# Substitutions in a nanobody against fire ant venom allergen 4

The starting design is a nanobody (VHH) with no reliably predicted position on its target, venom allergen 4 from Solenopsis geminata. All structures here are computed rather than measured, and each outcome reflects how a structure prediction model rates that variant's interface.

Target sequence: VDIKELKIMNRILEKCIRTVPKGENDPINPLKNVNVLYCAFSKRGIFTPKGVNTKQYINYCEKTIINPADIKQCKKLISKCIKKVYDRPGPIIERSKNLLSCVLKKGVLELTVYGKKK

Starting nanobody: EVQLVESGGGLVQAGGSLRLFCAASGFTVGDDLMAWLRQAPGKRREWVADISTDGETLYADSVKDRFTISRDNAKNTVSLQMNSLKPEDTAIYFCARFGFRIGPGRSGYAPWSFYWGQGTQVTVSS

In silico complex, binder last:
Amino acid sequence: VDIKELKIMNRILEKCIRTVPKGENDPINPLKNVNVLYCAFSKRGIFTPKGVNTKQYINYCEKTIINPADIKQCKKLISKCIKKVYDRPGPIIERSKNLLSCVLKKGVLELTVYGKKK
Amino acid sequence: EVQLVESGGGLVQAGGSLRLFCAASGFTVGDDLMAWLRQAPGKRREWVADISTDGETLYADSVKDRFTISRDNAKNTVSLQMNSLKPEDTAIYFCARFGFRIGPGRSGYAPWSFYWGQGTQVTVSS
Repeated sequence: VDIKELKIMNRILEKCIRTVPKGENDPINPLKNVNVLYCAFSKRGIFTPKGVNTKQYINYCEKTIINPADIKQCKKLISKCIKKVYDRPGPIIERSKNLLSCVLKKGVLELTVYGKKK
Repeated sequence: EVQLVESGGGLVQAGGSLRLFCAASGFTVGDDLMAWLRQAPGKRREWVADISTDGETLYADSVKDRFTISRDNAKNTVSLQMNSLKPEDTAIYFCARFGFRIGPGRSGYAPWSFYWGQGTQVTVSS
């Protein structure tokens, strides 16, 4: 885990949670909202108008996860989602959001410090 | 242990006012993004208002100019002043916390992200 990165991402998440439009069907936990995550990773420069920096995104597991085995699992799950849904033709924004949706469905958030309860 | 306890709900006539309170323990309300959510019968929980760590406030369009969120750091409370109440404001209202603080040397990672209380019922009769 990287405390400096967590402080940066926490400020970005606060802004994104507050500013992303919320709909009736949105998840109650805003960190499971694809639009919140897209906002956050865009502000961090991992998602860009040219597409997702996939190496940076996979390696972000190291920034947010304490347990080394969970880091490996996180990287594996993100890599599978890249191959399954992102490496397909289509608009960059749609592919990026489909990637985030895939990653959420596979339980990656729960491996991170953001998903764990005391 | 983090706890949020809402109070101040009740039955009120349309056009009336209520003030909701959220008492927090286990953390300092000024250190986190605090929000009011509500859930009307048969609907999903919706965001109503929030107050950021630097004191900036934001409101859903449906309550803008009628509701005011505020924070009292000395009492560790968040409140929601609700004026010009309408029947569509009828809901269970929840105080919520989005924790972003990181404490080195203790549990060593970010505080847990999303908590809400048990809620307080607001019923607005026509």

Numbering runs sequentially along each chain and follows no antibody scheme. Every mutant is made from the best design so far, initially this starting nanobody.

## L33F/T57I

With L33F in CDR1 and T57I in CDR2, the modelled interface is essentially unchanged. One adds an aromatic ring and the other makes a polar site hydrophobic, but the nanobody's placement stays uncertain. Neither is kept.

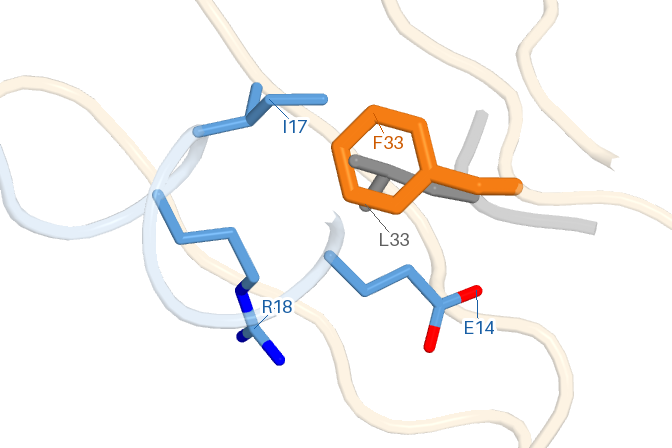
L33F near target Glu14, Ile17 and Arg18, with the old side chain gray, the new one orange and target residues blue. Throughout, dashed lines are the polar contacts of just the one model drawn; a bond that most other predictions lack is treated as absent in the text.

## L33F/L58R

Pairing L33F with L58R in CDR2 leaves the modelled interface about where it was. Arginine brings a positive charge to a hydrophobic position, but without a dependable pose there are no contacts to interpret. The starting design stays.

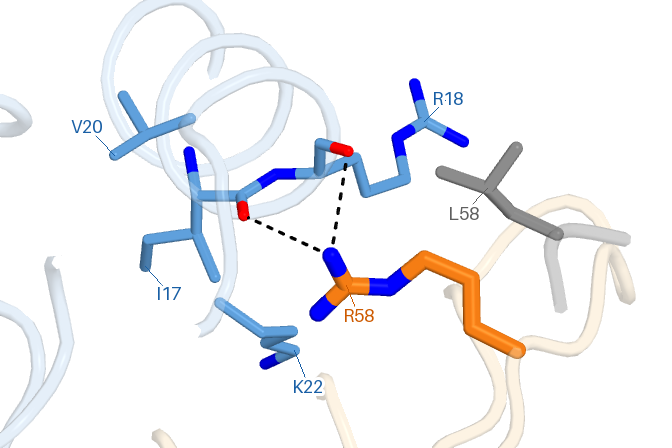
L58R with target Ile17, Arg18, Val20 and Lys22.

## W112Y

W112Y in CDR3 makes no real difference to the modelled interface. The smaller aromatic side chain leaves the docking unresolved, and it is set aside.

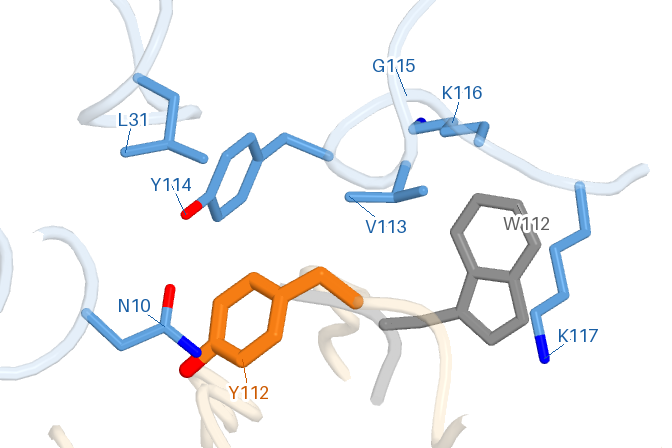
W112Y with target Asn10, Leu31 and Val113 through Lys117.

## W112D

With W112D, the modelled interface holds level. A pose does emerge, but the short, acidic aspartate has no consistent partner on the target, and it is not retained.

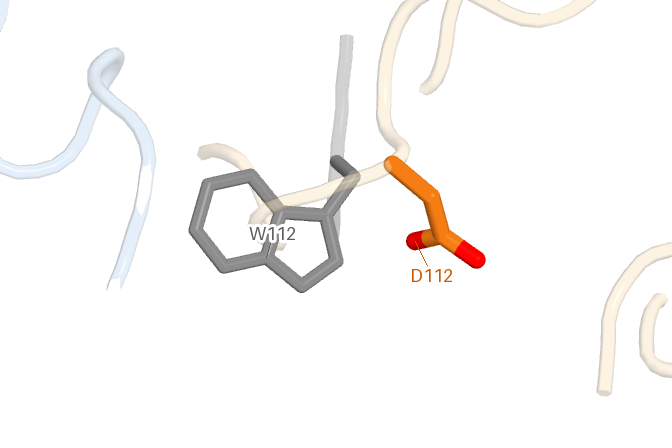
W112D, with the old binder laid onto the new pose and no target residue near enough to draw.

## W112D/S113H

Combining W112D with the neighbouring S113H neither improves nor worsens the modelled interface. With aspartate and histidine side by side in CDR3, the nanobody cannot be placed reliably, so both are dropped.

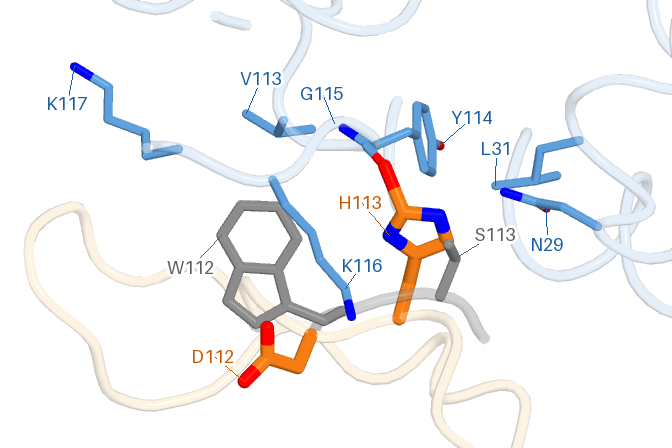
W112D/S113H with target Asn29, Leu31 and Val113 through Lys117.

## L58Y/F114V

When L58Y in CDR2 joins F114V in CDR3, the modelled interface deteriorates. One loop gains a ring and the other loses one, but neither parent nor mutant has a pose firm enough to explain the result. The pair is discarded.

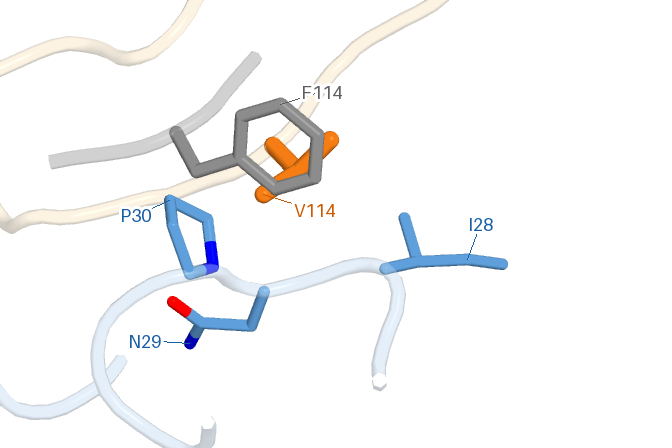
F114V from the L58Y/F114V mutant, with target Ile28, Asn29 and Pro30.

## F114V

F114V alone leaves the modelled interface much the same. This mutant can be placed, with the valine just grazing target Ile28, Asn29 and Pro30. The previous setback therefore probably involves L58Y, alone or in combination. The starting design remains the best so far.

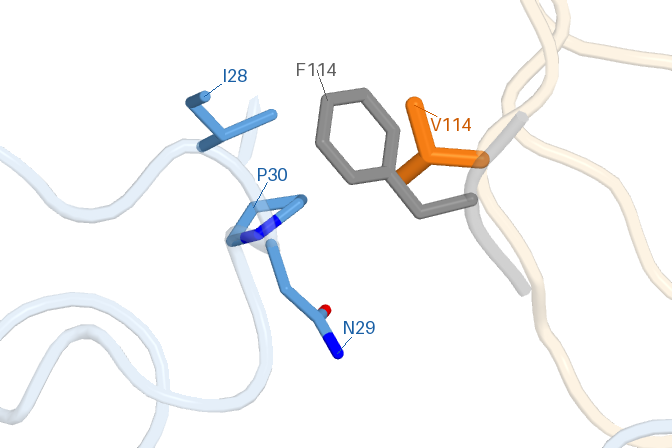
F114V with target Ile28, Asn29 and Pro30.

## S52W/W112D

S52W in CDR2 comes together with W112D, and the modelled interface deteriorates. No trustworthy pose shows why. Since W112D alone is neutral, the bulky tryptophan replacing a small serine is the likelier cause, though it is not tested separately. Neither is kept.

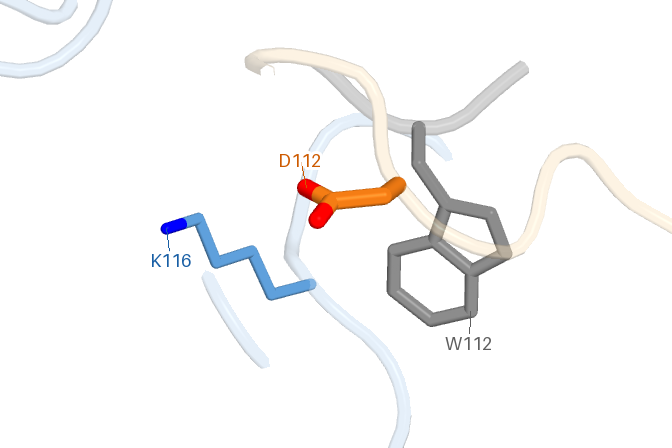
W112D near target Lys116, with the old binder laid onto the new pose.

## A110G/F114V

Trimming two CDR3 side chains with A110G/F114V has little effect on the modelled interface. The binding position remains undefined, and the pair is left behind.

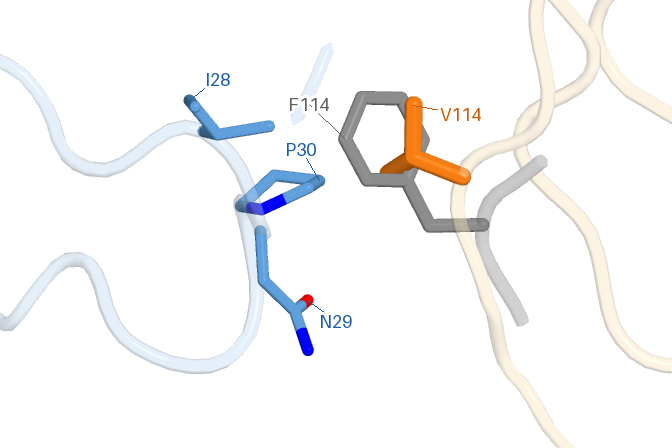
F114V from the A110G/F114V mutant, with target Ile28, Asn29 and Pro30.

## F98I

With F98I at the base of CDR3, the modelled interface improves. The nanobody now takes up a defined position, although the isoleucine itself only brushes target Ile17.

So light a contact hardly explains the gain. A plausible inference is that replacing the ring with a smaller, branched side chain lets CDR3 and its neighbours settle against the target. F98I is carried forward as the best design so far.

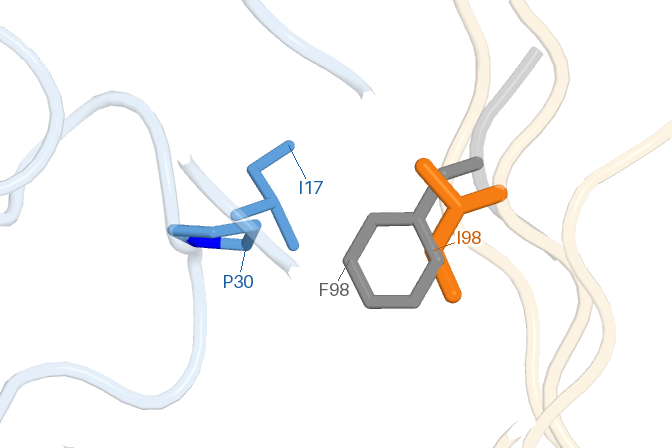
F98I with target Ile17 and Pro30.

## S52T/R106P

On the F98I background, S52T in CDR2 and R106P in CDR3 leave the modelled interface about level. Threonine rests against target Arg18 as serine did, while proline reaches target Lys118 from a position where arginine had no lasting contact.

Binder Arg44 gains a hydrogen bond to target Asn25, and binder Ser107 bonds to the backbone of target Lys117 and Lys118. However, binder Glu56 loses its backbone hydrogen bond to target Arg18, and binder Phe114 leaves target Ile28. The gains and losses appear to cancel, and the pair is not kept.

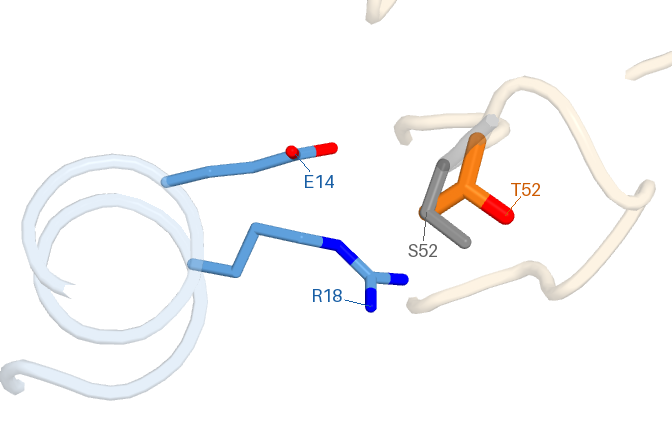
S52T with target Glu14 and Arg18.

## E56S

E56S in CDR2 produces no clear change in the modelled interface. Glutamate formed a salt bridge with target Arg18. Serine offers a side-chain hydrogen bond instead and preserves the backbone one, which suggests that a charge is dispensable here.

Elsewhere, binder Arg44 bonds to the backbone of target Asn25, and binder Ser107 and Tyr109 meet target Lys117 and Val113, respectively. The backbone of binder Phe100 loses its bond to target Asn10. F98I alone remains the best design so far.

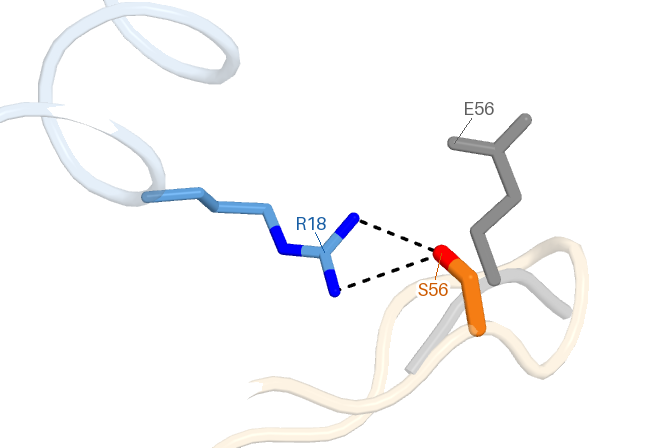
E56S with target Arg18.

## L33F

When L33F is added to the F98I design, the modelled interface deteriorates. Leucine lay against target Arg18, and with phenylalanine the whole nanobody loses its defined placement.

The rigid ring may crowd the site around that arginine. The earlier L33F pairs may have shown no penalty because their parent had no settled pose to lose. Leucine stays.

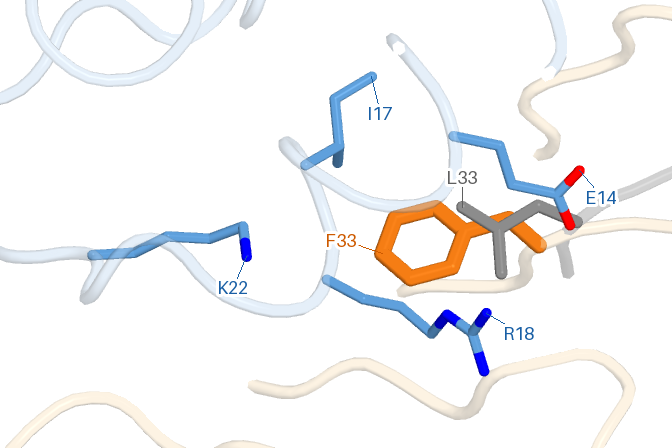
L33F with target Glu14, Ile17, Arg18 and Lys22.

## R106G

R106G in CDR3 makes the modelled interface deteriorate. Neither residue touches the target consistently, so the effect looks indirect. Binder Glu56 loses its salt bridge to target Arg18, and binder Phe100 loses both its backbone bond to target Asn10 and its contact with target Glu14.

In exchange, binder Arg44 forms a salt bridge with target Glu24, Phe100 meets target Tyr114, and binder Arg101 bonds to the backbone of target Lys118. Glycine may loosen the loop too much, which would fit the tolerance of rigid proline here in S52T/R106P. The substitution is dropped.

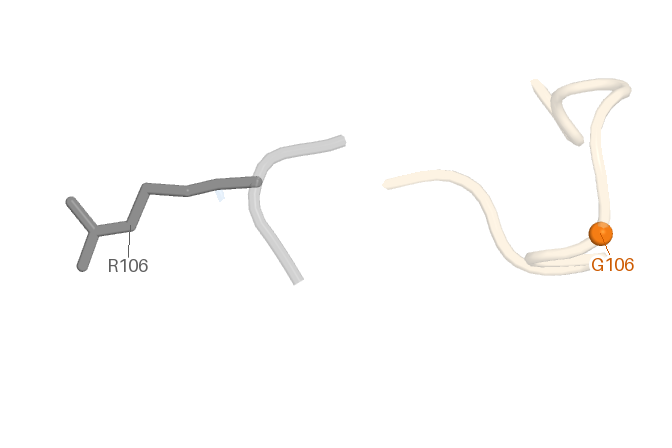
R106G, with the old binder laid onto the new pose and no target residue within drawing range.

## A110G/P111A

With the adjacent CDR3 substitutions A110G/P111A, the modelled interface improves. Binder Ala111 keeps the proline's contacts with target Val113 and Tyr114 and its backbone bond to target Asn10, and adds a backbone-to-backbone hydrogen bond with Val113. Binder Gly110 lightly touches that same valine, whereas alanine had no stable contact. Binder Ser107 also meets target Lys117.

Unlike proline, alanine has a backbone NH to donate, and a neighbouring glycine may help the chain turn into position. That is a reasonable explanation, but the individual contributions are not separated. Both join F98I in the best design so far.

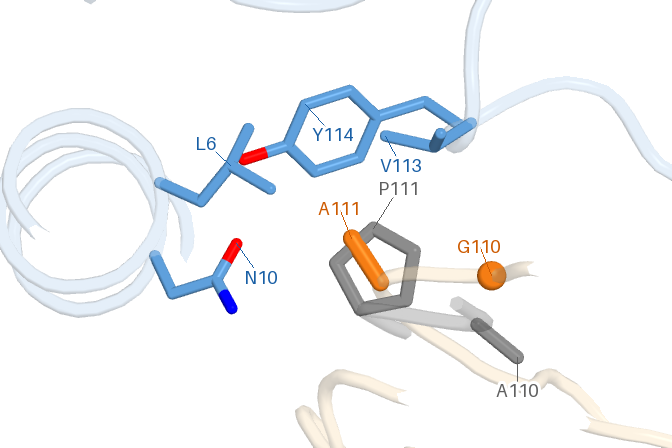
A110G/P111A with target Leu6, Asn10, Val113 and Tyr114.

## E56S/W112Y

E56S and W112Y return together, and the modelled interface improves. Serine again trades the salt bridge to target Arg18 for a hydrogen bond while keeping the backbone bond. Tryptophan covered target Asn29, Pro30, Leu31 and Tyr114 and bonded to the backbone of Tyr114. Tyrosine stays against Leu31 and Tyr114 and now hydrogen bonds to Asn29.

Binder Tyr115 gains contact with target Lys118, while binder Ser107 leaves target Lys117 and binder Ala111 loses its bond to target Asn10. A ring with a polar tip seems well suited to the mixed surface by target Asn29. Each substitution was neutral alone on an earlier background, so the gain may depend on their pairing or on the changes made since. Both are carried forward.

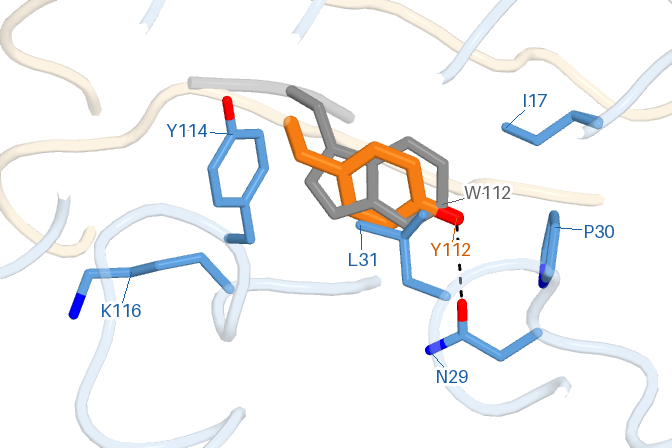
W112Y with target Ile17, Asn29, Pro30, Leu31, Tyr114 and Lys116.

## G108W/G110W

After G108W/G110W in CDR3, the modelled interface deteriorates. Binder Gly108 had no regular partner, and Gly110 only skimmed target Val113. Now Trp108 lies against target Val1 and Ile3, and Trp110 against target Lys117 and Lys118.

The surrounding contacts shift as well. Binder Ile102 moves from target Lys7 to Ile3, and binder Tyr109 from target Ile66 to Lys116. Binder Tyr115 gains a hydrogen bond to target Lys118, but binder Trp47 loses target Pro30. The added bulk may draw the loop toward the target's chain ends at the expense of a better fit, or the loop may need glycine's freedom. Both glycines stay.

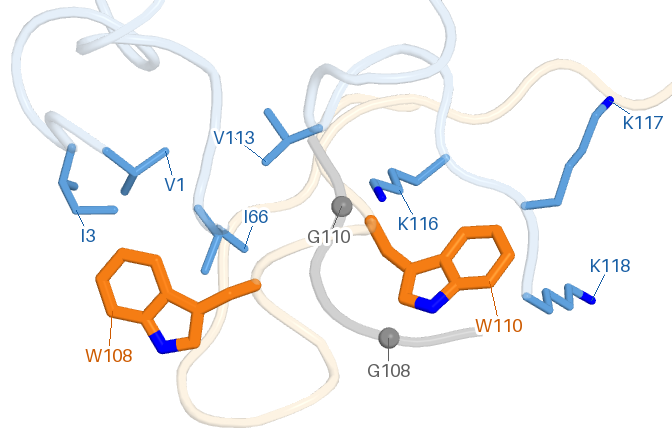
G108W/G110W with target Val1, Ile3, Ile66, Val113 and Lys116 through Lys118.

## The resulting design

The best design overall is E56S/F98I/A110G/P111A/W112Y. Its modelled interface is far better than that of the starting design, although the prediction carries only moderate confidence.

Final sequence: EVQLVESGGGLVQAGGSLRLFCAASGFTVGDDLMAWLRQAPGKRREWVADISTDGSTLYADSVKDRFTISRDNAKNTVSLQMNSLKPEDTAIYFCARIGFRIGPGRSGYGAYSFYWGQGTQVTVSS

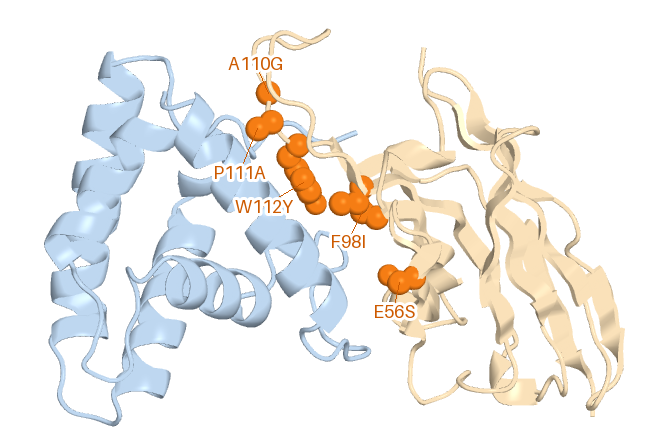
The final complex, with the target pale blue, the binder pale orange and side chains that differ from the start as orange spheres.

## What this target wants from a binder

The predictions favor a close fit around target Arg18. Binder Asp50 supplies the salt bridge, Ser56 supplies hydrogen bonds, and Leu33, Ser52 and Leu58 line the site, with Ser52 also bonding to target Glu14. Small polar residues and leucines suit this region. Aromatic bulk is disfavored at binder position 33, and possibly at 52 and 58, where the evidence comes from double mutants.

Hydrophobic side chains carry much of the remaining predicted interface. Binder Phe100 lies along the target helix at Asn10, Leu13, Glu14 and Ile17, binder Ile102 meets target Leu6 and Lys7, and binder Tyr109 spans target Ile3, Ile66 and Val113. The framework contributes too: its Trp47 covers target Ile17, Lys22 and Pro30, while its Leu37, Arg45 and Trp116 join Phe114 of CDR3 around target Ile28.

Within CDR3, the predictions favor isoleucine over phenylalanine at 98 and a Gly110–Ala111 segment that pairs with the backbone of target Val113. Alongside Ser56, they also favor a tyrosine at 112 that bonds to target Asn29 and rests on target Leu31 and Tyr114. They argue against glycine at binder position 106 and against tryptophans at both 108 and 110, even though those mutants create new contacts.